# Nanobody substitutions against a bacterial immunity protein

The target was a bacterial Immunity protein 35 domain-containing protein.

Target sequence: MITREQAEELVSKQVCGPHEWLPPDDEIVLVDSATIERSWGWVFFYTSRKWSETGDIQYALAGNAPVIVERDTAKLIETGTAYSAEHYIDRYELTDDPHA

Starting nanobody: EVQLVESGGGLVQAGGSLRLFCAASGFTFSDYNMAWLRQAPGKRREWVADIEDDGTTKYADSVKDRFTISRDNAKNTVSLQMNSLKPEDTAIYFCARWTYYYDSEGEPAVATIDYWGQGTQVTVSS

Modelled complex:
């Protein structure tokens, strides 16, 4: 079993930080206020720091699918952006696969 | 399935006009925000204009007063009227759907572009 802080670190290592395809003064950050907690783990959301600071859609990311982290296994599972987060969570809770 | 299909691109002389169209299907169009993006060769994809579900519009500074985005919820279309075209407007133009995820207080916390089409080429010659 892992803590929320350990789960955040795992996701941050996978998605956060600067990237060559972003502007040099931008980076990807977690959005803590949107984090969903469940008995089985968490769902973390991420976006551009510039979007977080400005709300300007020019900084919106594409394909920034929320990430499920399992509490017991520390497994990271990418969801998708085609549907609501609740849709992917419901699929995961039923089938262990958010894409089922 | 969600589909966005762009049309109306072509070759036009500088100073000319084009109107792009985006036909949307597979979702409740009136519930979603839409945008036009563009990508020139060797350059990063660039936001051009967006229109929210309530009709609120925003434009990149480089196209303001020359381009007009509009939507027709009855026909499930987004349009981009492009006037006073310049060679630097040459790009593939993409129609995109985007949305917010909200935090527990109901404030926009994340924005994501979740679909875009295959694009339509606009070429502006001098």
């Amino acid at each position: 079993m892992i803590t929320r802080e350990q789960a955040e670190e795992l996701v941050s290592k996978q998605v956060c930080g600067p990237h060559e395809w972003l502007p040099p003064d931008d980076e990807i950050v977690l959005v803590d206020s949107a984090t969903i907690e469940r008995s089985w783990g968490w769902v973390f959301f991420y976006t551009s720091r510039k979007w977080s600071e400005t709300g300007d859609i020019q900084y919106a990311l594409a394909g920034n699918a929320p990430v499920i982290v399992e509490r017991d296994t520390a497994k990271l599972i990418e969801t998708g952006t085609a549907y609501s987060a609740e849709h992917y969570i419901d699929r995961y809770e039923l089938t262990d696969d958010p894409h089922a | 399935e969600v589909q966005l299909v762009e049309s109306g691109g072509g070759l036009v002389q500088a100073g000319g006009s084009l109107r792009l169209f985006c036909a949307a299907s597979g979702f409740t169009f009136s519930d979603y925000n839409m945008a036009w993006l563009r990508q020139a060769p060797g350059k990063r994809r660039e936001w051009v204009a967006d229109i929210e579900d309530d009709g609120t519009t925003k434009y990149a500074d480089s196209v303001k007063d020359r381009f007009t985005i509009s939507r027709d919820n009855a026909k499930n279309t987004v349009s981009l009227q492009m006037n006073s075209l310049k060679p630097e407007d040459t790009a593939i133009y993409f129609c995109a759907r985007w949305t917010y995820y909200y935090d527990s207080e109901g404030e926009p916390a994340v924005a994501t572009i979740d679909y875009w089409g295959q694009g339509t080429q606009v070429t502006v010659s001098s």

Nothing was measured in the lab: every structure and every effect on binding is a model's prediction.

## W98M + D103K + V110F

The first mutant changed the binder's CDR3 loop, where Trp98 rested on the target's Ile57, Asp103 on its Ser33, and Val110 on its Val31 and Thr47. The combination was a large predicted loss for binding. No reliable complex emerged, so the contacts could not explain why.

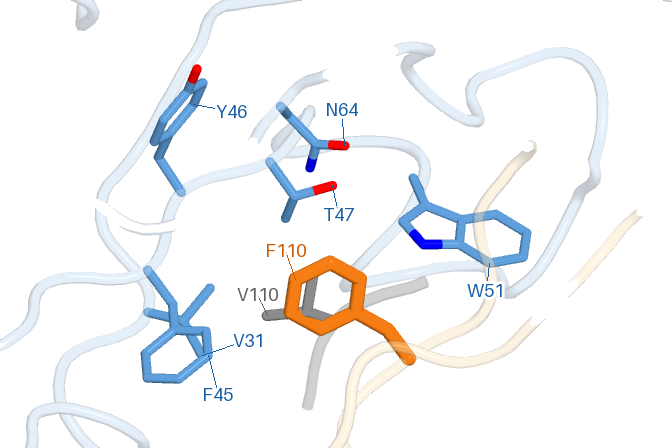
V110F near target Val31, Phe45 and Thr47, with the old side chain gray, the new one orange and target residues blue. In every panel, a dashed line is a polar contact in that particular model; the text goes by what most predictions agree on, which may be fewer bonds.

## K58M + D103W + V110R

The binder's Asp103 and Val110 were replaced again, along with Lys58 in CDR2, which grazed target Gly55 and Ile57. Under these substitutions, predicted affinity moved sharply downward. The binder's placement was uncertain, but a charged arginine may have suited Val110's partly nonpolar surroundings poorly.

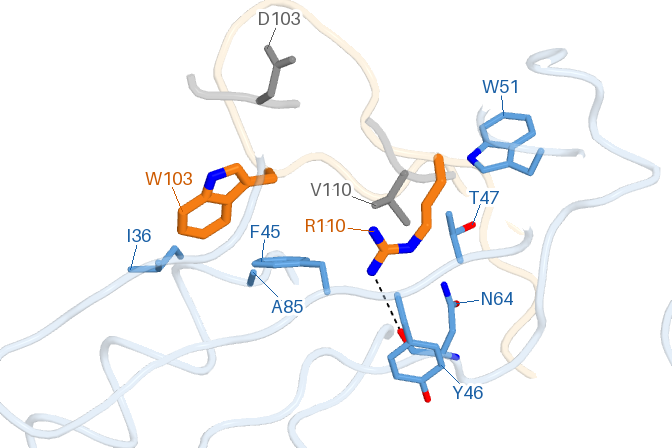
V110R and D103W with target Ile36, Phe45, Thr47 and Trp51.

## D50Y + W98M + P108F

The binder's Asp50, in CDR2, shared target Ile57 with Trp98, while Pro108 in CDR3 brushed target Trp51. This mutant was predicted to bind less avidly than the parent. Without a dependable structure, none of the substitutions could be singled out.

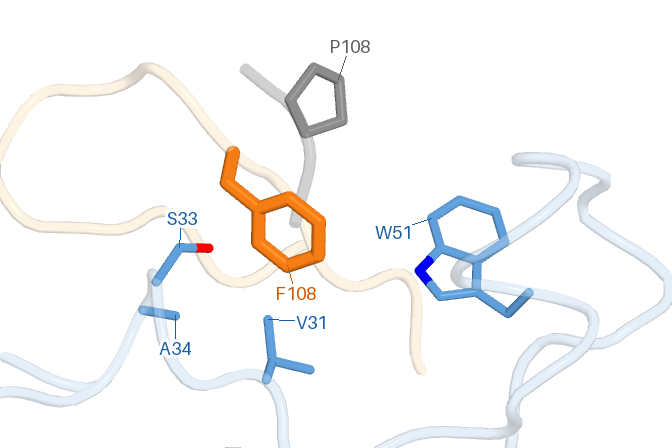
P108F beside target Val31, Ser33, Ala34 and Trp51.

## V110F + I113Y

Both substitutions put aromatic rings into CDR3. Val110 had touched target Val31 and Thr47, while Ile113 lay against target Ala60 and Ala62 and made a backbone-to-backbone hydrogen bond with Leu61. Predicted binding was enhanced by the pair, and this mutant became the parent.

Phe110 nestled among target Phe45, Thr47, Trp51, Asn64 and Pro66. Tyr113 kept the Leu61 bond, packed against target Ile57 and Ala60, and hydrogen-bonded to the Ile57 backbone. The binder's Tyr101 also gained a bond to the backbone of target Tyr83. The phenylalanine plausibly filled a largely hydrophobic patch better than valine, though either substitution could have driven the gain.

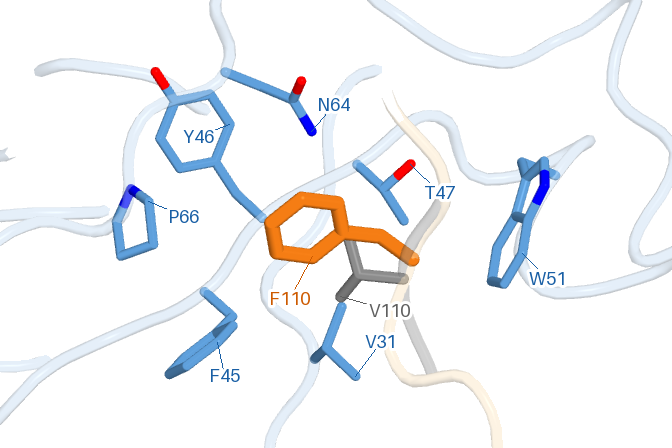
V110F among target Phe45, Thr47, Trp51, Asn64 and Pro66.

## W98L + F110V + Y113I

This mutant undid both new rings and put leucine in place of the binder's Trp98, next to target Ile57. The set was a predicted loss for binding. No trustworthy pose was found, but giving up the previous gain could have been enough to account for the result.

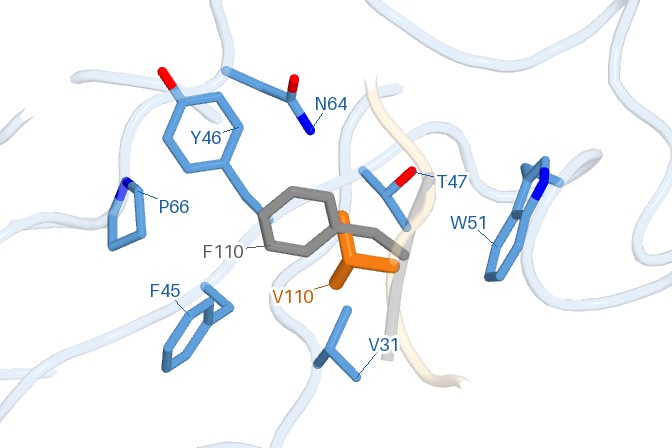
F110V with target Phe45, Thr47, Trp51 and Pro66.

## W98F + Y113I

The binder's Trp98 and Tyr113 both touched target Ile57, and both were made smaller while Phe110 stayed. Computed affinity moved far downward. The complex was not reliably placed, although trimming two neighbors of Ile57 at once may have left it poorly covered.

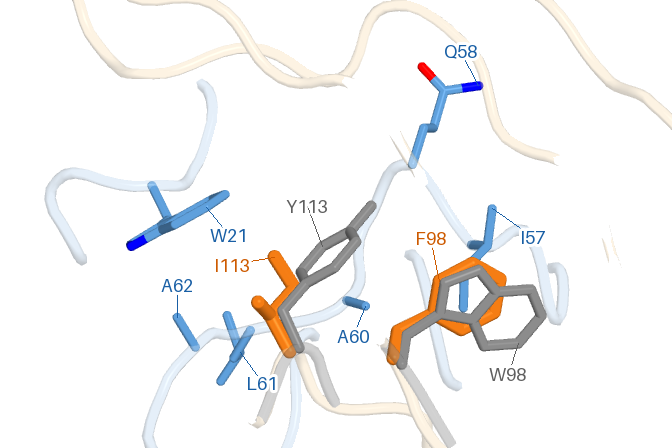
Y113I and W98F around target Ile57, Gln58, Ala60 and Leu61.

## F110M + Y115F

Methionine replaced the binder's Phe110 in the patch around target Phe45, and CDR3's Tyr115, which lay on target Ala82, lost its hydroxyl. The mutant was expected to bind about as well as the parent, which was retained.

Met110 reached target Phe45, Thr47, Asn64 and Pro66, though not Trp51, and Phe115 still met Ala82. Binder Thr112 and Tyr113 gained hydrogen bonds to the backbone of target Gly63. This suggested that nonpolar bulk at 110 mattered more than aromaticity.

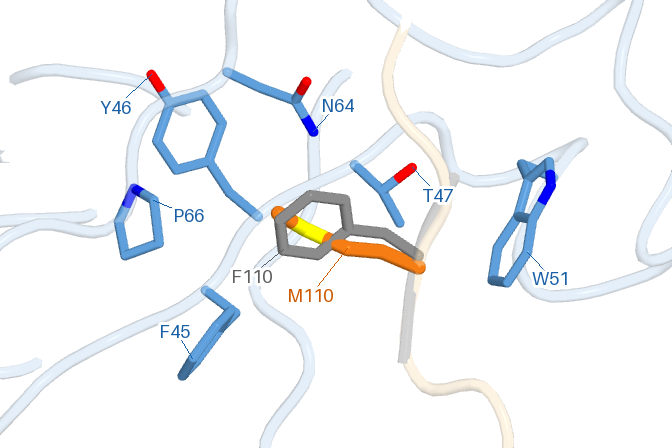
F110M among target Phe45, Thr47, Trp51, Asn64 and Pro66.

## F110V + A111V

Here the binder's Phe110 shrank beside target Phe45, while Ala111, which touched target Trp51, grew. Modelled binding was greatly diminished. There was no convincing structure to inspect, but valine was perhaps too short to span the patch that phenylalanine had covered.

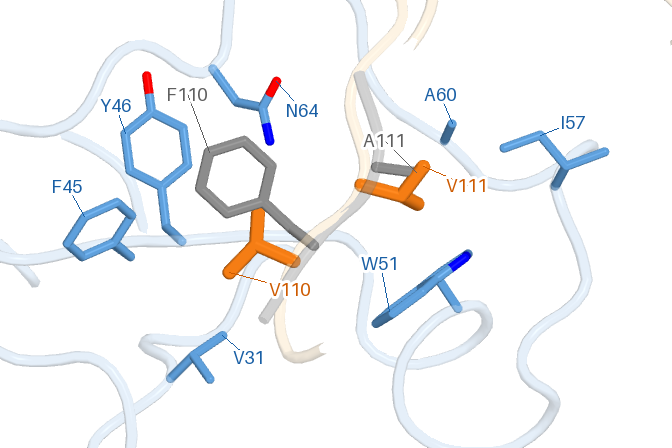
F110V and A111V with target Phe45, Trp51, Ala60 and Asn64.

## K58Y + Y101W + Y115F

In the parent, CDR3's Tyr101 lay against target Phe45, Thr81, Ser84 and Ala85 and hydrogen-bonded to the backbones of Thr81 and Tyr83. Binder Lys58 skimmed target Asp56, and Tyr115 met target Ala82. Replacing all three was a heavy predicted loss for binding.

The binding mode was unresolved. Since Y115F had appeared in a neutral mutant, suspicion fell on the others, especially Y101W, which added bulk and removed a hydroxyl in a closely packed spot.

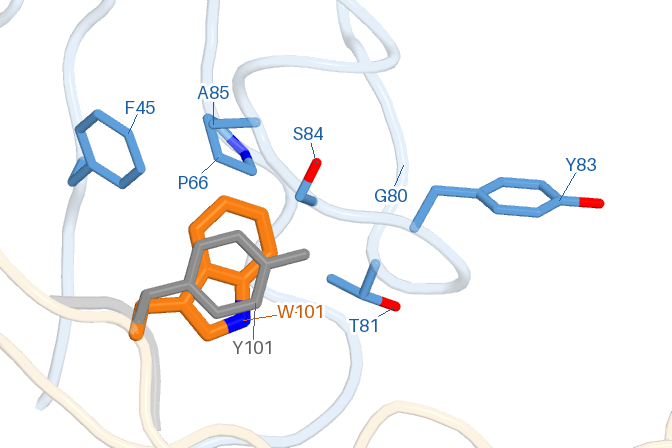
Y101W near target Phe45, Thr81, Tyr83 and Ala85.

## R97N + A109M + F110E

In CDR3, Arg97 lightly touched target Ala82, Ala109 grazed target Val31, Ala34, Thr47 and Trp51, and Phe110 covered the target's Phe45 patch. With these substitutions, predicted affinity fell steeply. The model settled on no clear pose, but burying glutamate's charge at 110 would probably have been costly.

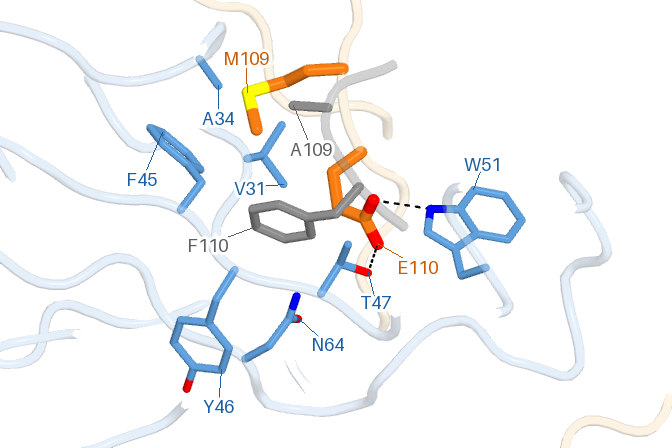
F110E and A109M with target Val31, Ala34, Phe45 and Trp51.

## Y100V + Y113V

Two CDR3 tyrosines became valines: Tyr100, which leaned on target Trp51, and Tyr113, which engaged target Ile57, Ala60 and Leu61. The mutant was predicted to bind less tightly than the parent.

Val100 made no consistent contact, and Val113 kept only the backbone bond to Leu61. The short side chains apparently could not reach their partners, while the main-chain bond did not depend on that reach.

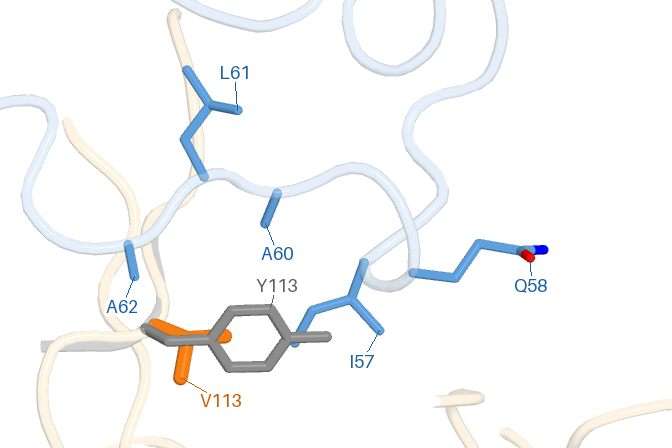
Y113V beside target Ile57, Ala60, Leu61 and Ala62.

## Y101S + Y113L + Y115H

This mutant replaced the binder's tyrosines at 101, 113 and 115, whose target partners included Phe45, Ile57 and Ala82, respectively. Predicted binding was severely diminished. The geometry was too uncertain to interpret, though so much lost aromatic surface was a plausible cause.

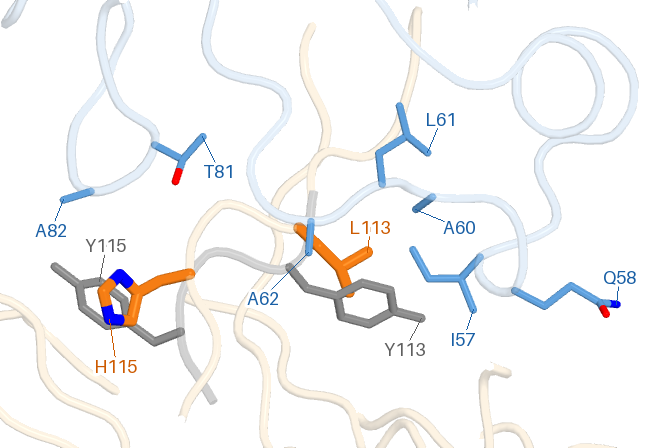
Y113L and Y115H with target Ile57, Leu61, Thr81 and Ala82.

## W98I + A109Y + A111V

The binder's Trp98 sat on target Ile57, Ala109 only skirted the area around target Ala34, and Ala111 touched target Trp51. Changing them together was a predicted gain for binding, and the mutant became the parent.

Ile98 still met Ile57, Tyr109 packed against Ala34, and Val111 touched Trp51 and Ala60 while its backbone hydrogen-bonded to target Asn64. Some packing disappeared, including that of binder Phe110 on target Thr47. Enlarging the alanines may have filled spare room, but no substitution was tested alone, and A111V had also appeared in a large predicted loss alongside F110V.

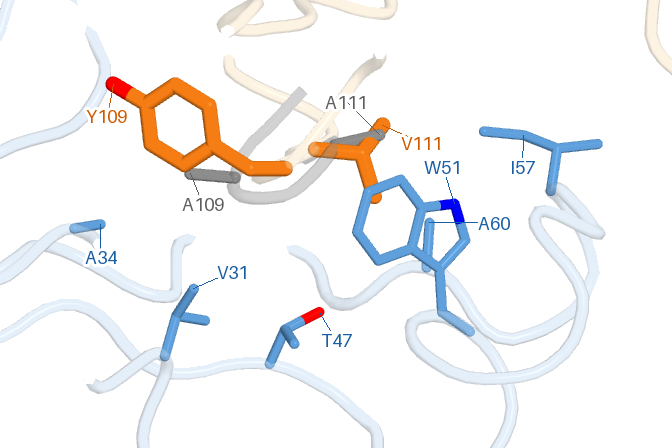
A111V and A109Y with target Ala34, Trp51 and Ala60.

## Y113I + D114A

The binder's Tyr113 now covered target Ile57, Ala60 and Ala62, hydrogen-bonded to the Ile57 backbone, and paired its main chain with Leu61 and Gly63. Neighboring Asp114 rested on target Thr81. Under these substitutions, computed affinity moved upward, and both were carried forward.

Ile113 kept the packing and main-chain pairing, losing only the Ile57 bond, while Ala114 scarcely reached Thr81. Binder Arg44 and Arg97 gained bonds to the backbones of target Glu20 and Ala82, respectively. Since Y113I had featured in earlier predicted losses, the benefit may have come from removing Asp114's charge or from the altered loop around it.

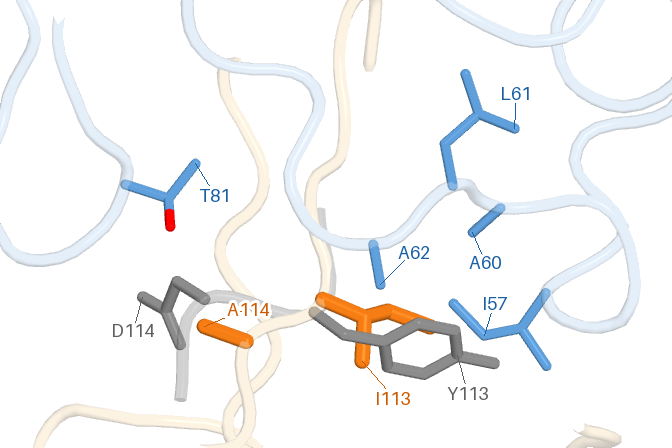
Y113I and D114A near target Ile57, Ala60, Ala62 and Thr81.

## R97G + I98R + Y101F

The binder's Arg97 bonded to the backbones of target Thr81 and Ala82, and Ile98 touched target Ile57. Its Tyr101 met target Phe45 and bonded to the Ala85 backbone. The mutant was expected to bind far less avidly than the parent. No credible pose remained, but lost hydrogen-bonding groups and a new charge beside Ile57 could each have contributed.

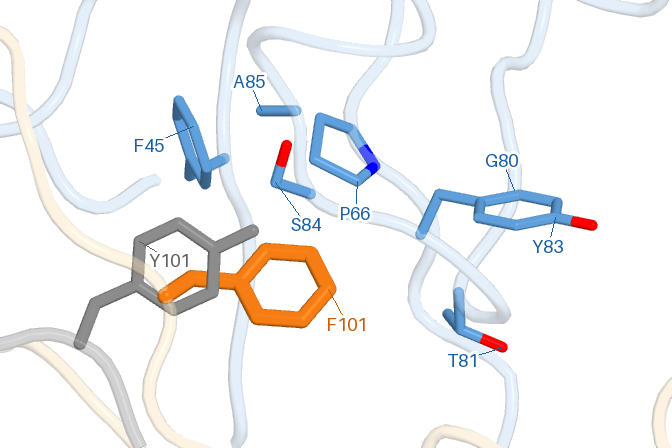
Y101F, laid onto the parent's pose, with target Phe45, Thr81, Tyr83 and Ala85.

## D50N + F110H + I113T

The binder's Asp50 just reached target Ile57, Phe110 lay on target Phe45, Tyr46 and Asn64, and Ile113 covered target Ile57, Ala60 and Ala62. Modelled binding was strongly diminished by their replacement. The new contacts could not be established, but making two hydrophobic anchors more polar probably weakened their packing.

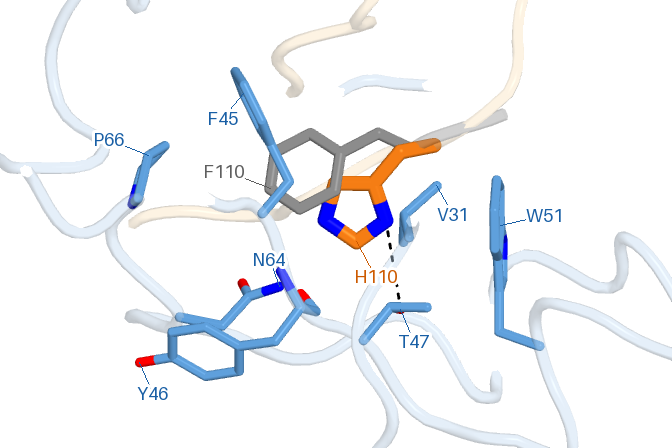
F110H among target Phe45, Tyr46, Trp51 and Asn64.

## Y109N + I113L

The binder's Tyr109, on target Ala34, became asparagine, and Ile113, on target Ile57, Ala60 and Ala62, became its isomer leucine. The pair was a large predicted loss for binding. With no firm structure, the missing ring and the altered branching both remained possible causes.

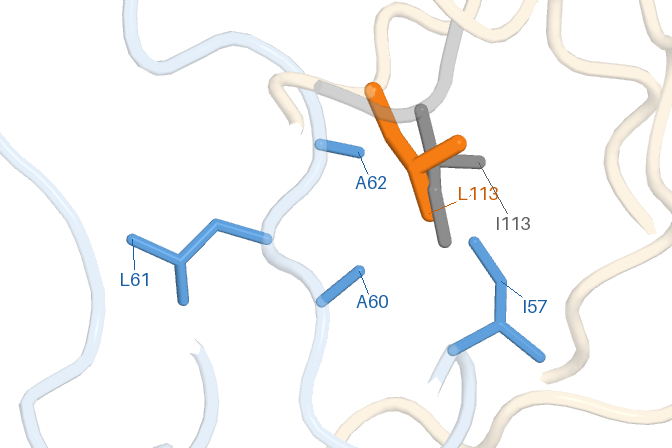
I113L beside target Ile57, Ala60, Leu61 and Ala62.

## K58N + Y109A

The binder's Lys58 had no lasting contact with the target, whereas Tyr109 packed against target Ala34. Under these substitutions, predicted affinity dropped sharply.

Asn58 likewise found no stable partner, and Ala109 only brushed target Val31, Ser33, Ala34 and Trp51. Framework Arg44 also lost contacts with target Glu20, Trp21 and Leu22. Tyr109 may have steadied this parent's overall fit, although an indirect effect of K58N could not be excluded.

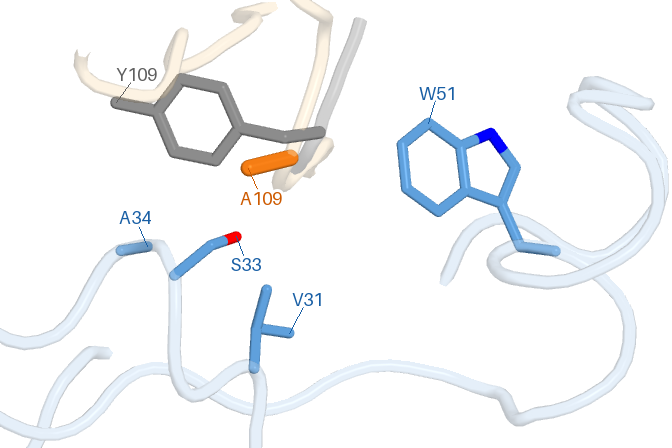
Y109A near target Val31, Ser33, Ala34 and Trp51.

## The resulting design

The best design carried W98I + A109Y + V110F + A111V + D114A, with position 113 back at its original isoleucine. It was predicted to bind far better than the starting nanobody, with moderate confidence in the modelled interface.

Final sequence: EVQLVESGGGLVQAGGSLRLFCAASGFTFSDYNMAWLRQAPGKRREWVADIEDDGTTKYADSVKDRFTISRDNAKNTVSLQMNSLKPEDTAIYFCARITYYYDSEGEPYFVTIAYWGQGTQVTVSS

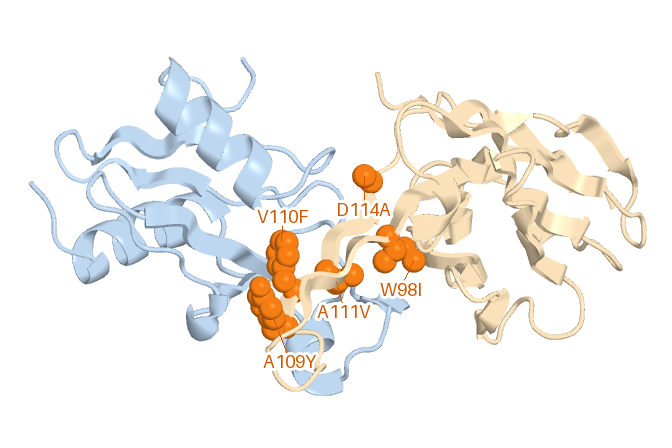
The final complex, with the target pale blue, the binder pale orange and side chains that differ from the start as orange spheres.

## What this target wants from a binder

The predictions favored an interface carried mainly by CDR3. Position 110 suited a large nonpolar side chain, phenylalanine or possibly methionine, against target Phe45 and Asn64. In the best design, binder Tyr109 covered target Ala34, Val111 met target Trp51 and Ala60, and isoleucines at 98 and 113 shared target Ile57. Tyrosine also served at 113, where the main-chain bond to target Leu61 was a recurring feature.

Hydrogen bonds surrounded this core. The binder's Arg97 and Tyr101 held the target backbone at Thr81, Ala82 and Ala85, Thr112 engaged target Asn64, and framework Arg44 reached the target's Glu20 to Leu22 loop. Position 114 did not need its acidic side chain.

The predictions disfavored charged or polar residues at binder position 110, a return to valine there, replacement of Tyr101, and shrinking Tyr100 or Tyr109. Leucine, valine and threonine at 113 appeared only in predicted losses. Because every mutant combined substitutions, these preferences are inferences, and they may depend on the rest of the loop.